Client: The target is Endonuclease IV from Bacilli, possibly a single domain of it: MEFIEQFLSKSDKEIVKFSREYGIDLTLEEVKRLRPLSERASITWLITGIPNSFLKEVESIIGKKKLKKLLKYMENY

The starting minibinder is: SPTNAEILEIAANANRKKHPIAHKILMEELKKMRKAKTKEEKIAVYRRVIRKFRENGIKLVGVVFIANLSIVKLEKQ

Computed backbone of the complex, before any changes:
């Protein structure tokens, strides 16, 4: 998925700009708080999918509306 | 830590029954990953998995996430 690859490869400021192009409007502070969560990815996600607890942590940072948009882009890219 | 071929094998095995189309795509690309010699060839395999999942409406977000992470790791080599 293009958004996930961009998030993992680009700087925080670049992601702020990139997210605006997709209508998600992530703030710099939201991106900074999301960055450490990306390090929690585990090989078990190949089997279980993304854990609900991880999605709830993302929701606590960016809110339900932005999370729903992000998930939609991750699925439809 | 698992190899790129092992990542695809784990993903394929996890989806054999519940996602036959995804399983087929992953097995086809696993064969190509086993033959891949350069990081660019390995990246191309992951990008094709992501593209084929998108084209077939496959919503295995955990697999897509790990594939994108693996691409970023390969790009850093």
């Amino acid at each position: 998925m293009e958004f996930i690859e961009q998030f993992l490869s680009k700087s925080d400021k670049e992601i702020v700009k990139f997210s605006r192009e997709y209508g998600i409007d992530l703030t710099l502070e939201e991106v900074k708080r999301l960055r450490p969560l990306s390090e929690r990815a585990s090989i078990t996600w190949l089997i279980t999918g993304i854990p609900n607890s991880f999605l709830k942590e993302v929701e606590s940072i960016i809110g339900k509306k932005k999370l729903k948009k992000l998930l939609k882009y991750m699925e439809n890219y | 830590s698992p190899t790129n071929a092992e990542i695809l094998e784990i993903a394929a095995n996890a989806n054999r029954k519940k996602h036959p189309i995804a399983h087929k795509i992953l097995m086809e690309e696993l064969k190509k990953m086993r033959k891949a010699k350069t990081k660019e060839e390995k990246i191309a395999v992951y990008r094709r998995v992501i593209r084929k999942f998108r084209e077939n409406g496959i919503k295995l977000v955990g697999v897509v996430f790990i594939a994108n992470l693996s691409i970023v790791k390969l790009e850093k080599q």

Consultant: All structures and outcomes here are computed predictions, with no experimental test behind them.

Client: What does I50L do in the binder?

Consultant: It ranks about the same, so the starting design stays. Binder Ile50, in helix 3, rests against target Tyr77, whereas leucine only grazes target Glu2. That particular contact with Tyr77 appears dispensable.

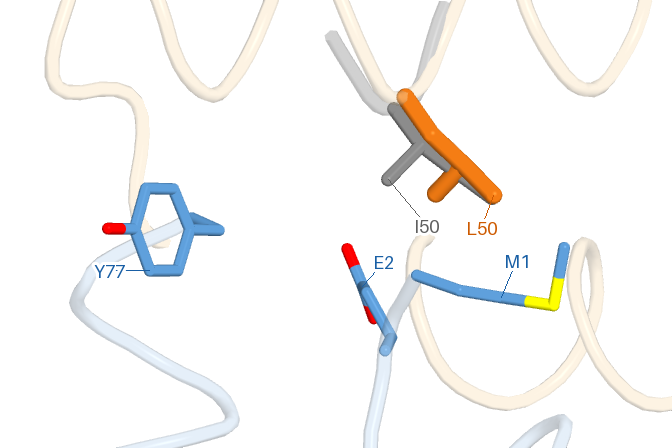
I50L with target Met1, Glu2 and Tyr77, showing the old side chain in gray, the new one in orange and target residues in blue. Only one of the repeated predictions is pictured each time, with dashes for its possible hydrogen bonds; the description keeps to bonds found in a majority of the models.

Client: What about H19N/V61L?

Consultant: Predicted affinity rises, making this the best design so far. Binder loop position 19 has no stable target contact before or after. In helix 4, Leu61 meets target Ile50, Met74 and Glu75, as valine does, and binder Val72 gains a contact with target Ser9. The longer leucine may fill its largely hydrophobic site better, but neither mutation is tried alone.

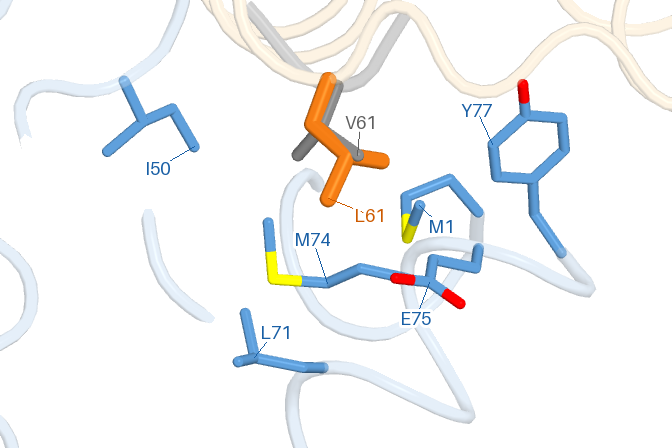
V61L among target Ile50, Leu71, Met74, Glu75 and Tyr77.

Client: And I21A?

Consultant: The ranking hardly moves, and the mutation is not kept. Neither side chain at this helix 2 position engages the target. Elsewhere, binder Val64 loses target Tyr77 and binder Val72 loses target Ser9, at no evident cost.

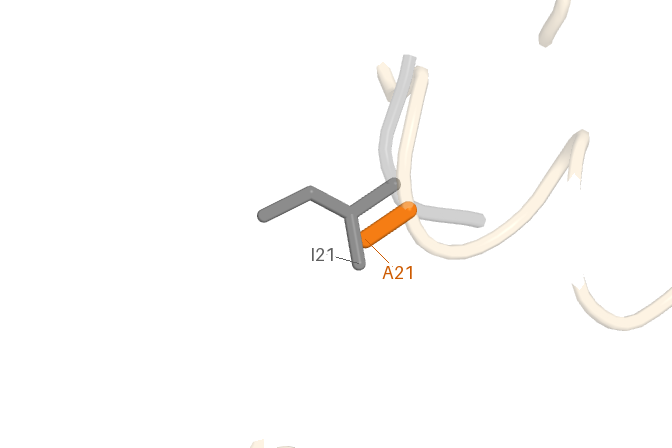
I21A, with no target residue close enough to draw.

Client: How does E75Q fare?

Consultant: It is predicted to improve binding and is carried forward. Binder Glu75, in helix 4, puts a negative charge beside target Glu5. Glutamine has a similar size but is neutral, and it hydrogen-bonds to Glu5. Trading repulsion for a hydrogen bond probably explains the gain, which comes despite binder Val64 losing target Tyr77.

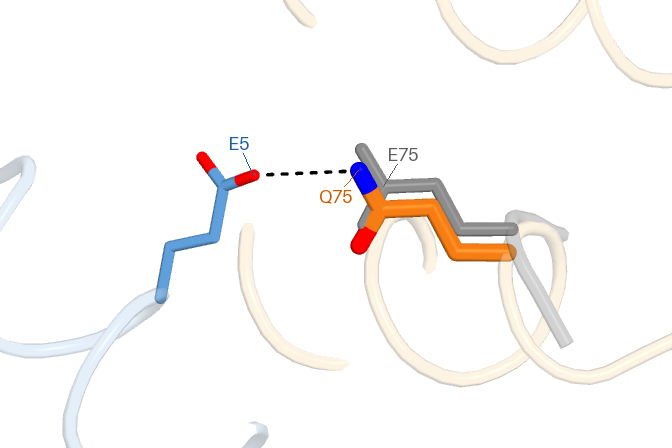
E75Q beside target Glu5.

Client: What happens with A11W/V72S?

Consultant: It ranks far worse and is dropped. In the best design so far, binder Ala11 in helix 1 brushes target Leu46, and binder Val72 in helix 4 lies against target Glu5, Leu8 and Ser9. The variant cannot be placed reliably on the target. Tryptophan might crowd the interface, or serine might give up useful nonpolar contact, but the effects cannot be separated.

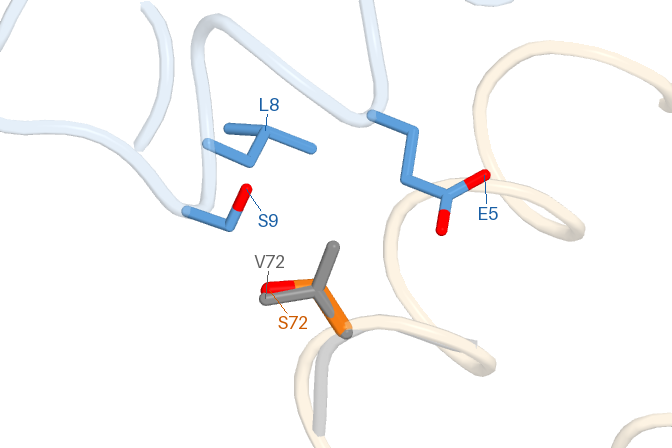
V72S with target Glu5, Leu8 and Ser9, the variant overlaid on the earlier design's pose.

Client: And K17R/I21A/K76R?

Consultant: Predicted affinity is essentially unchanged, so the set is not adopted. Binder positions 17, in a loop, and 21 make no lasting target contact either way. In helix 4, Lys76 only skims target Leu8, while arginine hydrogen-bonds to its backbone, without apparent benefit.

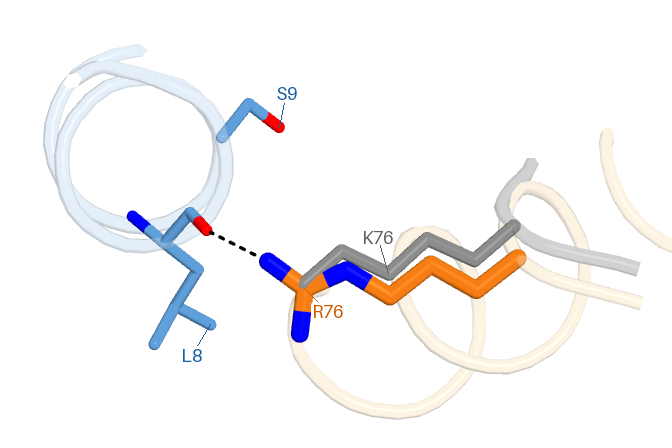
K76R near target Leu8 and Ser9.

Client: What does V72I do?

Consultant: Predicted affinity falls sharply, so valine stays. Isoleucine touches the same target residues, Glu5, Leu8 and Ser9, so the contacts do not explain the loss. Possibly the site has no room for an extra carbon.

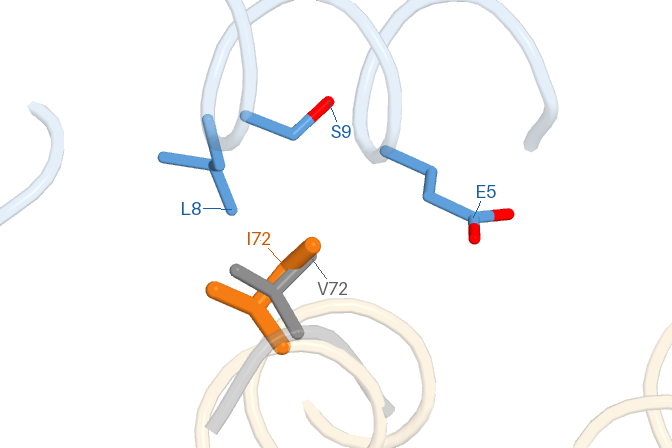
V72I against target Glu5, Leu8 and Ser9.

Client: What about K76R alone?

Consultant: It ranks level with the best design so far and is set aside. The light touch on target Leu8 again becomes a hydrogen bond to its backbone, while binder Val72 loses target Ser9. An added hydrogen bond need not help, since water competes for the same groups.

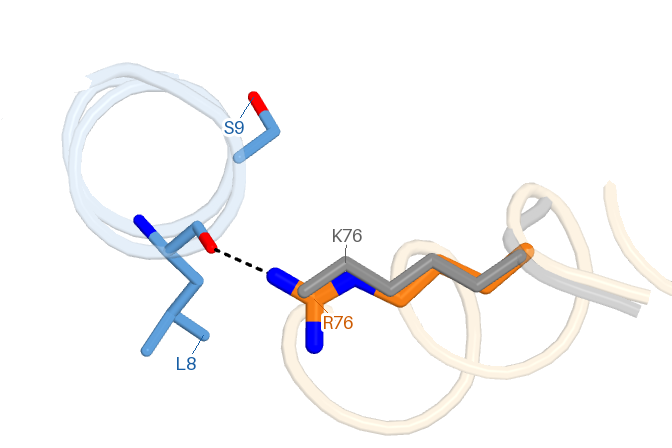
K76R alongside target Leu8 and Ser9.

Client: And R54H?

Consultant: There is little change in predicted binding, and arginine stays. Binder Arg54, in helix 3, leans on target Tyr77. Histidine contacts both target Asn76 and Tyr77 and hydrogen-bonds to their backbones. These residues end the target chain, where flexibility may limit the value of extra contacts.

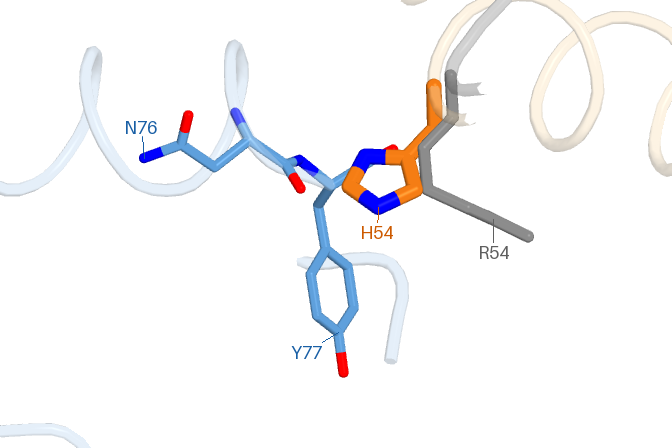
R54H with target Asn76 and Tyr77.

Client: How does A11N/I66Y fare?

Consultant: It is predicted to impair binding severely and is discarded. Binder Ile66, in helix 4, sits against target Trp45 and Leu46, with binder Ala11 just reaching Leu46. The variant has no dependable bound arrangement. A bulky tyrosine or a polar asparagine could each suit this hydrophobic patch poorly, so neither can be singled out.

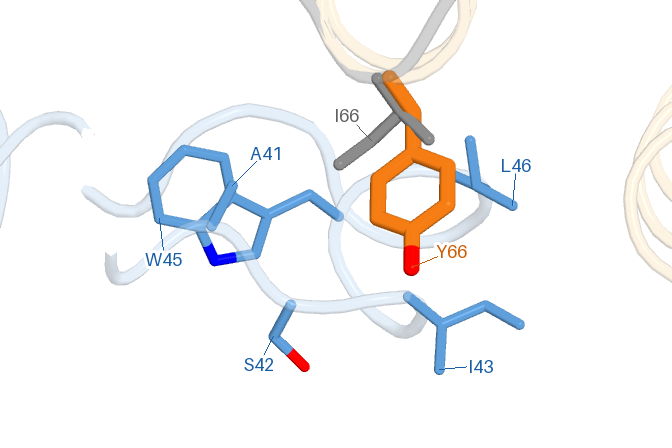
I66Y with target Ala41, Ser42, Ile43, Trp45 and Leu46.

Client: What does I21A do now that the binder carries Gln75?

Consultant: Again the ranking holds steady, and it is not retained. Position 21 remains off the interface, although binder Lys18 gains a hydrogen bond to the backbone of target Ile47.

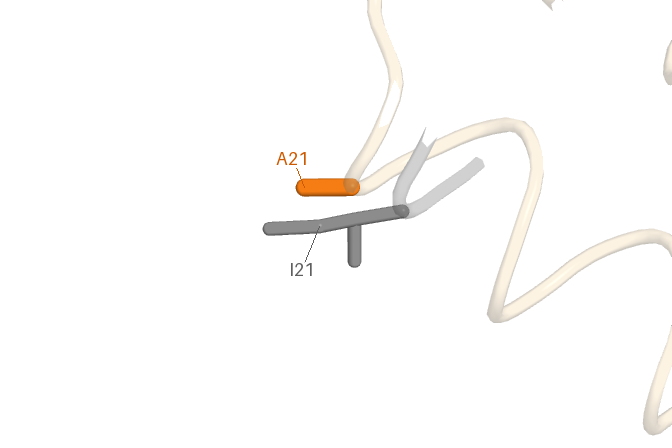
I21A, with no target residue within drawing distance.

Client: And K31P?

Consultant: Predicted affinity stays about where it is, so lysine remains. Neither residue at this helix 2 position holds a target contact, and binder Lys18 again bonds to the backbone of target Ile47. Proline usually disrupts helices, so this result should not be read as reassurance about folding.

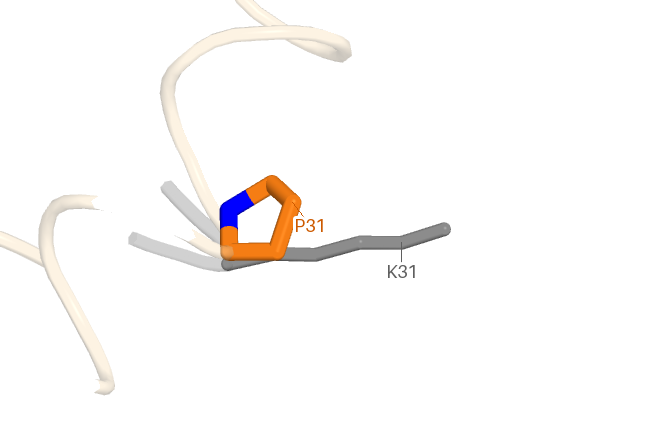
K31P, with no target residue near enough to show.

Client: What about I21A/A67L/K76R?

Consultant: It ranks better and becomes the best design so far. Binder positions 21 and 67, the latter in helix 4, have no persistent target contact before or after. Arg76 grazes target Leu8 and Ser9, where lysine grazes only Leu8. Elsewhere, target Tyr77 gains a backbone hydrogen bond with binder Ile58 and contact with binder Val64, while binder Val72 loses target Glu5.

The benefit may be an indirect adjustment of fit. A67L is the new ingredient, but it is never tried alone, so the credit belongs to the combination.

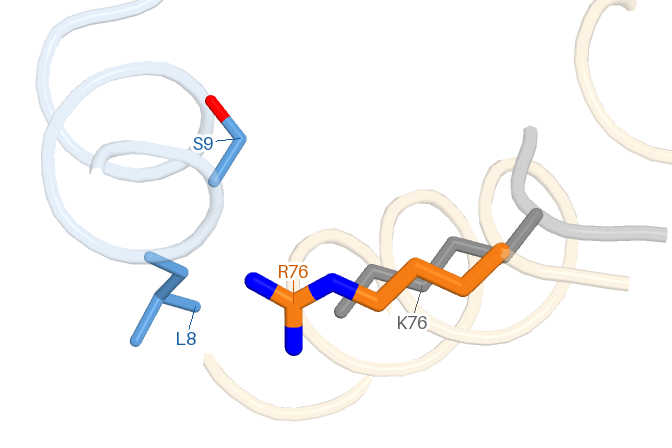
K76R next to target Leu8 and Ser9.

Client: What happens with A11S/R47V/R76A?

Consultant: Predicted affinity falls steeply, and the variant is rejected. Binder Arg47, in helix 3, forms a salt bridge with target Glu5, whereas valine contacts target Tyr77. Ser11 brushes target Leu46 as alanine does, and Ala76 gives up arginine's faint contacts. Binder Arg54, Ile58 and Val64 all lose Tyr77, while new contacts form with target Met74 and Glu75. The lost salt bridge is a plausible cause, though it is not isolated.

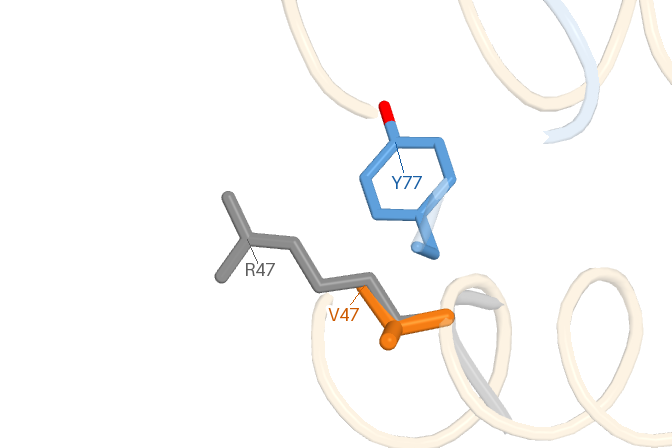
R47V with target Tyr77, the old binder overlaid on the new pose.

Client: And I10V/L61W/G62I?

Consultant: It probably ranks worse, and it is not kept. In binder helix 1, Val10 preserves isoleucine's contacts with target Leu46 and Ile47. Trp61 reaches beyond leucine's partners, target Ile50 and Met74, to Leu71, Glu75 and Tyr77. In helix 4, Ile62 presses on target Trp45, Gly49 and Ile50, which glycine scarcely meets.

Binder Val64 gains target Ile4, but binder Ile7, Arg47 and Arg54 lose target Leu46, Glu5 and Tyr77, respectively. The added bulk may pry other parts of the interface apart.

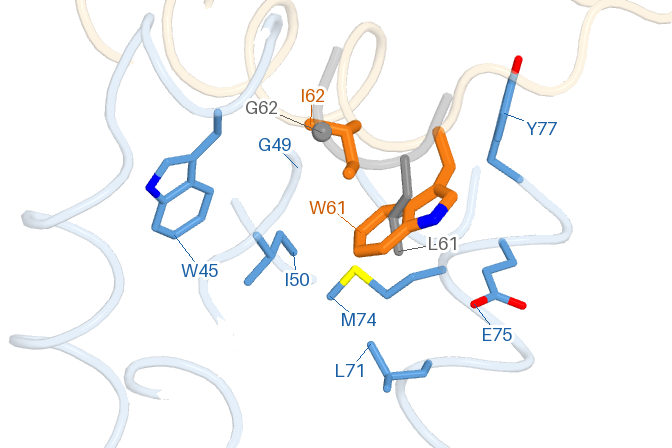
L61W/G62I among target Trp45, Gly49, Ile50, Leu71, Met74, Glu75 and Tyr77.

Client: How does R47H/G62L fare?

Consultant: This variant ranks far worse and is dropped. His47 loses the salt bridge to target Glu5 and finds no steady replacement. Leu62 contacts target Leu46 instead of glycine's neighbors, and the binder shifts. Binder Pro2 loses target Ile43, and binder Ile7 and Ile10 lose target Leu46. Binder Ala11, Ala14 and Leu61 now meet target Ile43, Leu46 and Tyr73, respectively. Lost charge pairing, crowding at position 62 or both could be responsible.

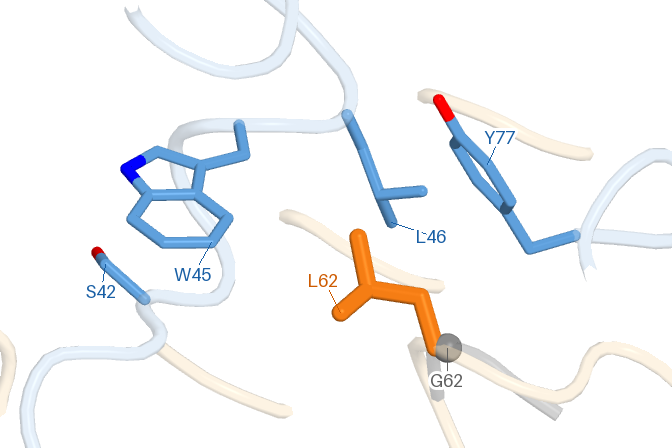
G62L with target Ser42, Trp45, Leu46 and Tyr77, the old binder overlaid on the new pose.

Client: Which design is best overall?

Consultant: The one carrying H19N/I21A/V61L/A67L/E75Q/K76R. It ranks far better than the start, and its interface is predicted with confidence.

Its sequence is: SPTNAEILEIAANANRKKNPAAHKILMEELKKMRKAKTKEEKIAVYRRVIRKFRENGIKLLGVVFILNLSIVKLQRQ

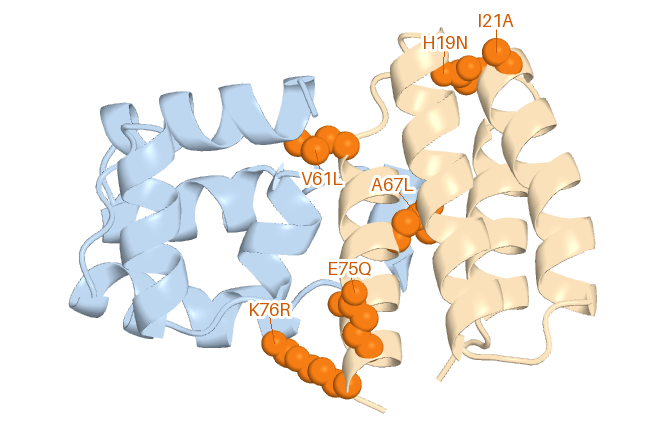
The final complex, with the target in pale blue, the binder in pale orange and side chains that differ from the start as orange spheres.

Client: What does this target want from a binder?

Consultant: The predictions favor a closely fitted hydrophobic face. In binder helix 4, Leu61 covers target Ile50 and Met74, Phe65 meets target Leu8, Ala41, Trp45 and Met74, and Ile66 lies on target Trp45 and Leu46. Binder Leu69 and Val72 cover target Leu8. From helix 1, Ile7, Ile10 and Ala14 cover the patch of target Ile43, Leu46 and Ile47.

Around target Glu5, they favor positive or neutral polar partners, namely binder Arg47 and Gln75, over another acid. Contacts from binder positions 50 and 54 toward the target's chain end appear more forgiving.

They argue against isoleucine in place of binder Val72. More tentatively, because these mutations come only in combinations, they favor keeping Ala11, Arg47 and Ile66, and avoiding serine at 72, tryptophan at 61 and bulky replacements for Gly62.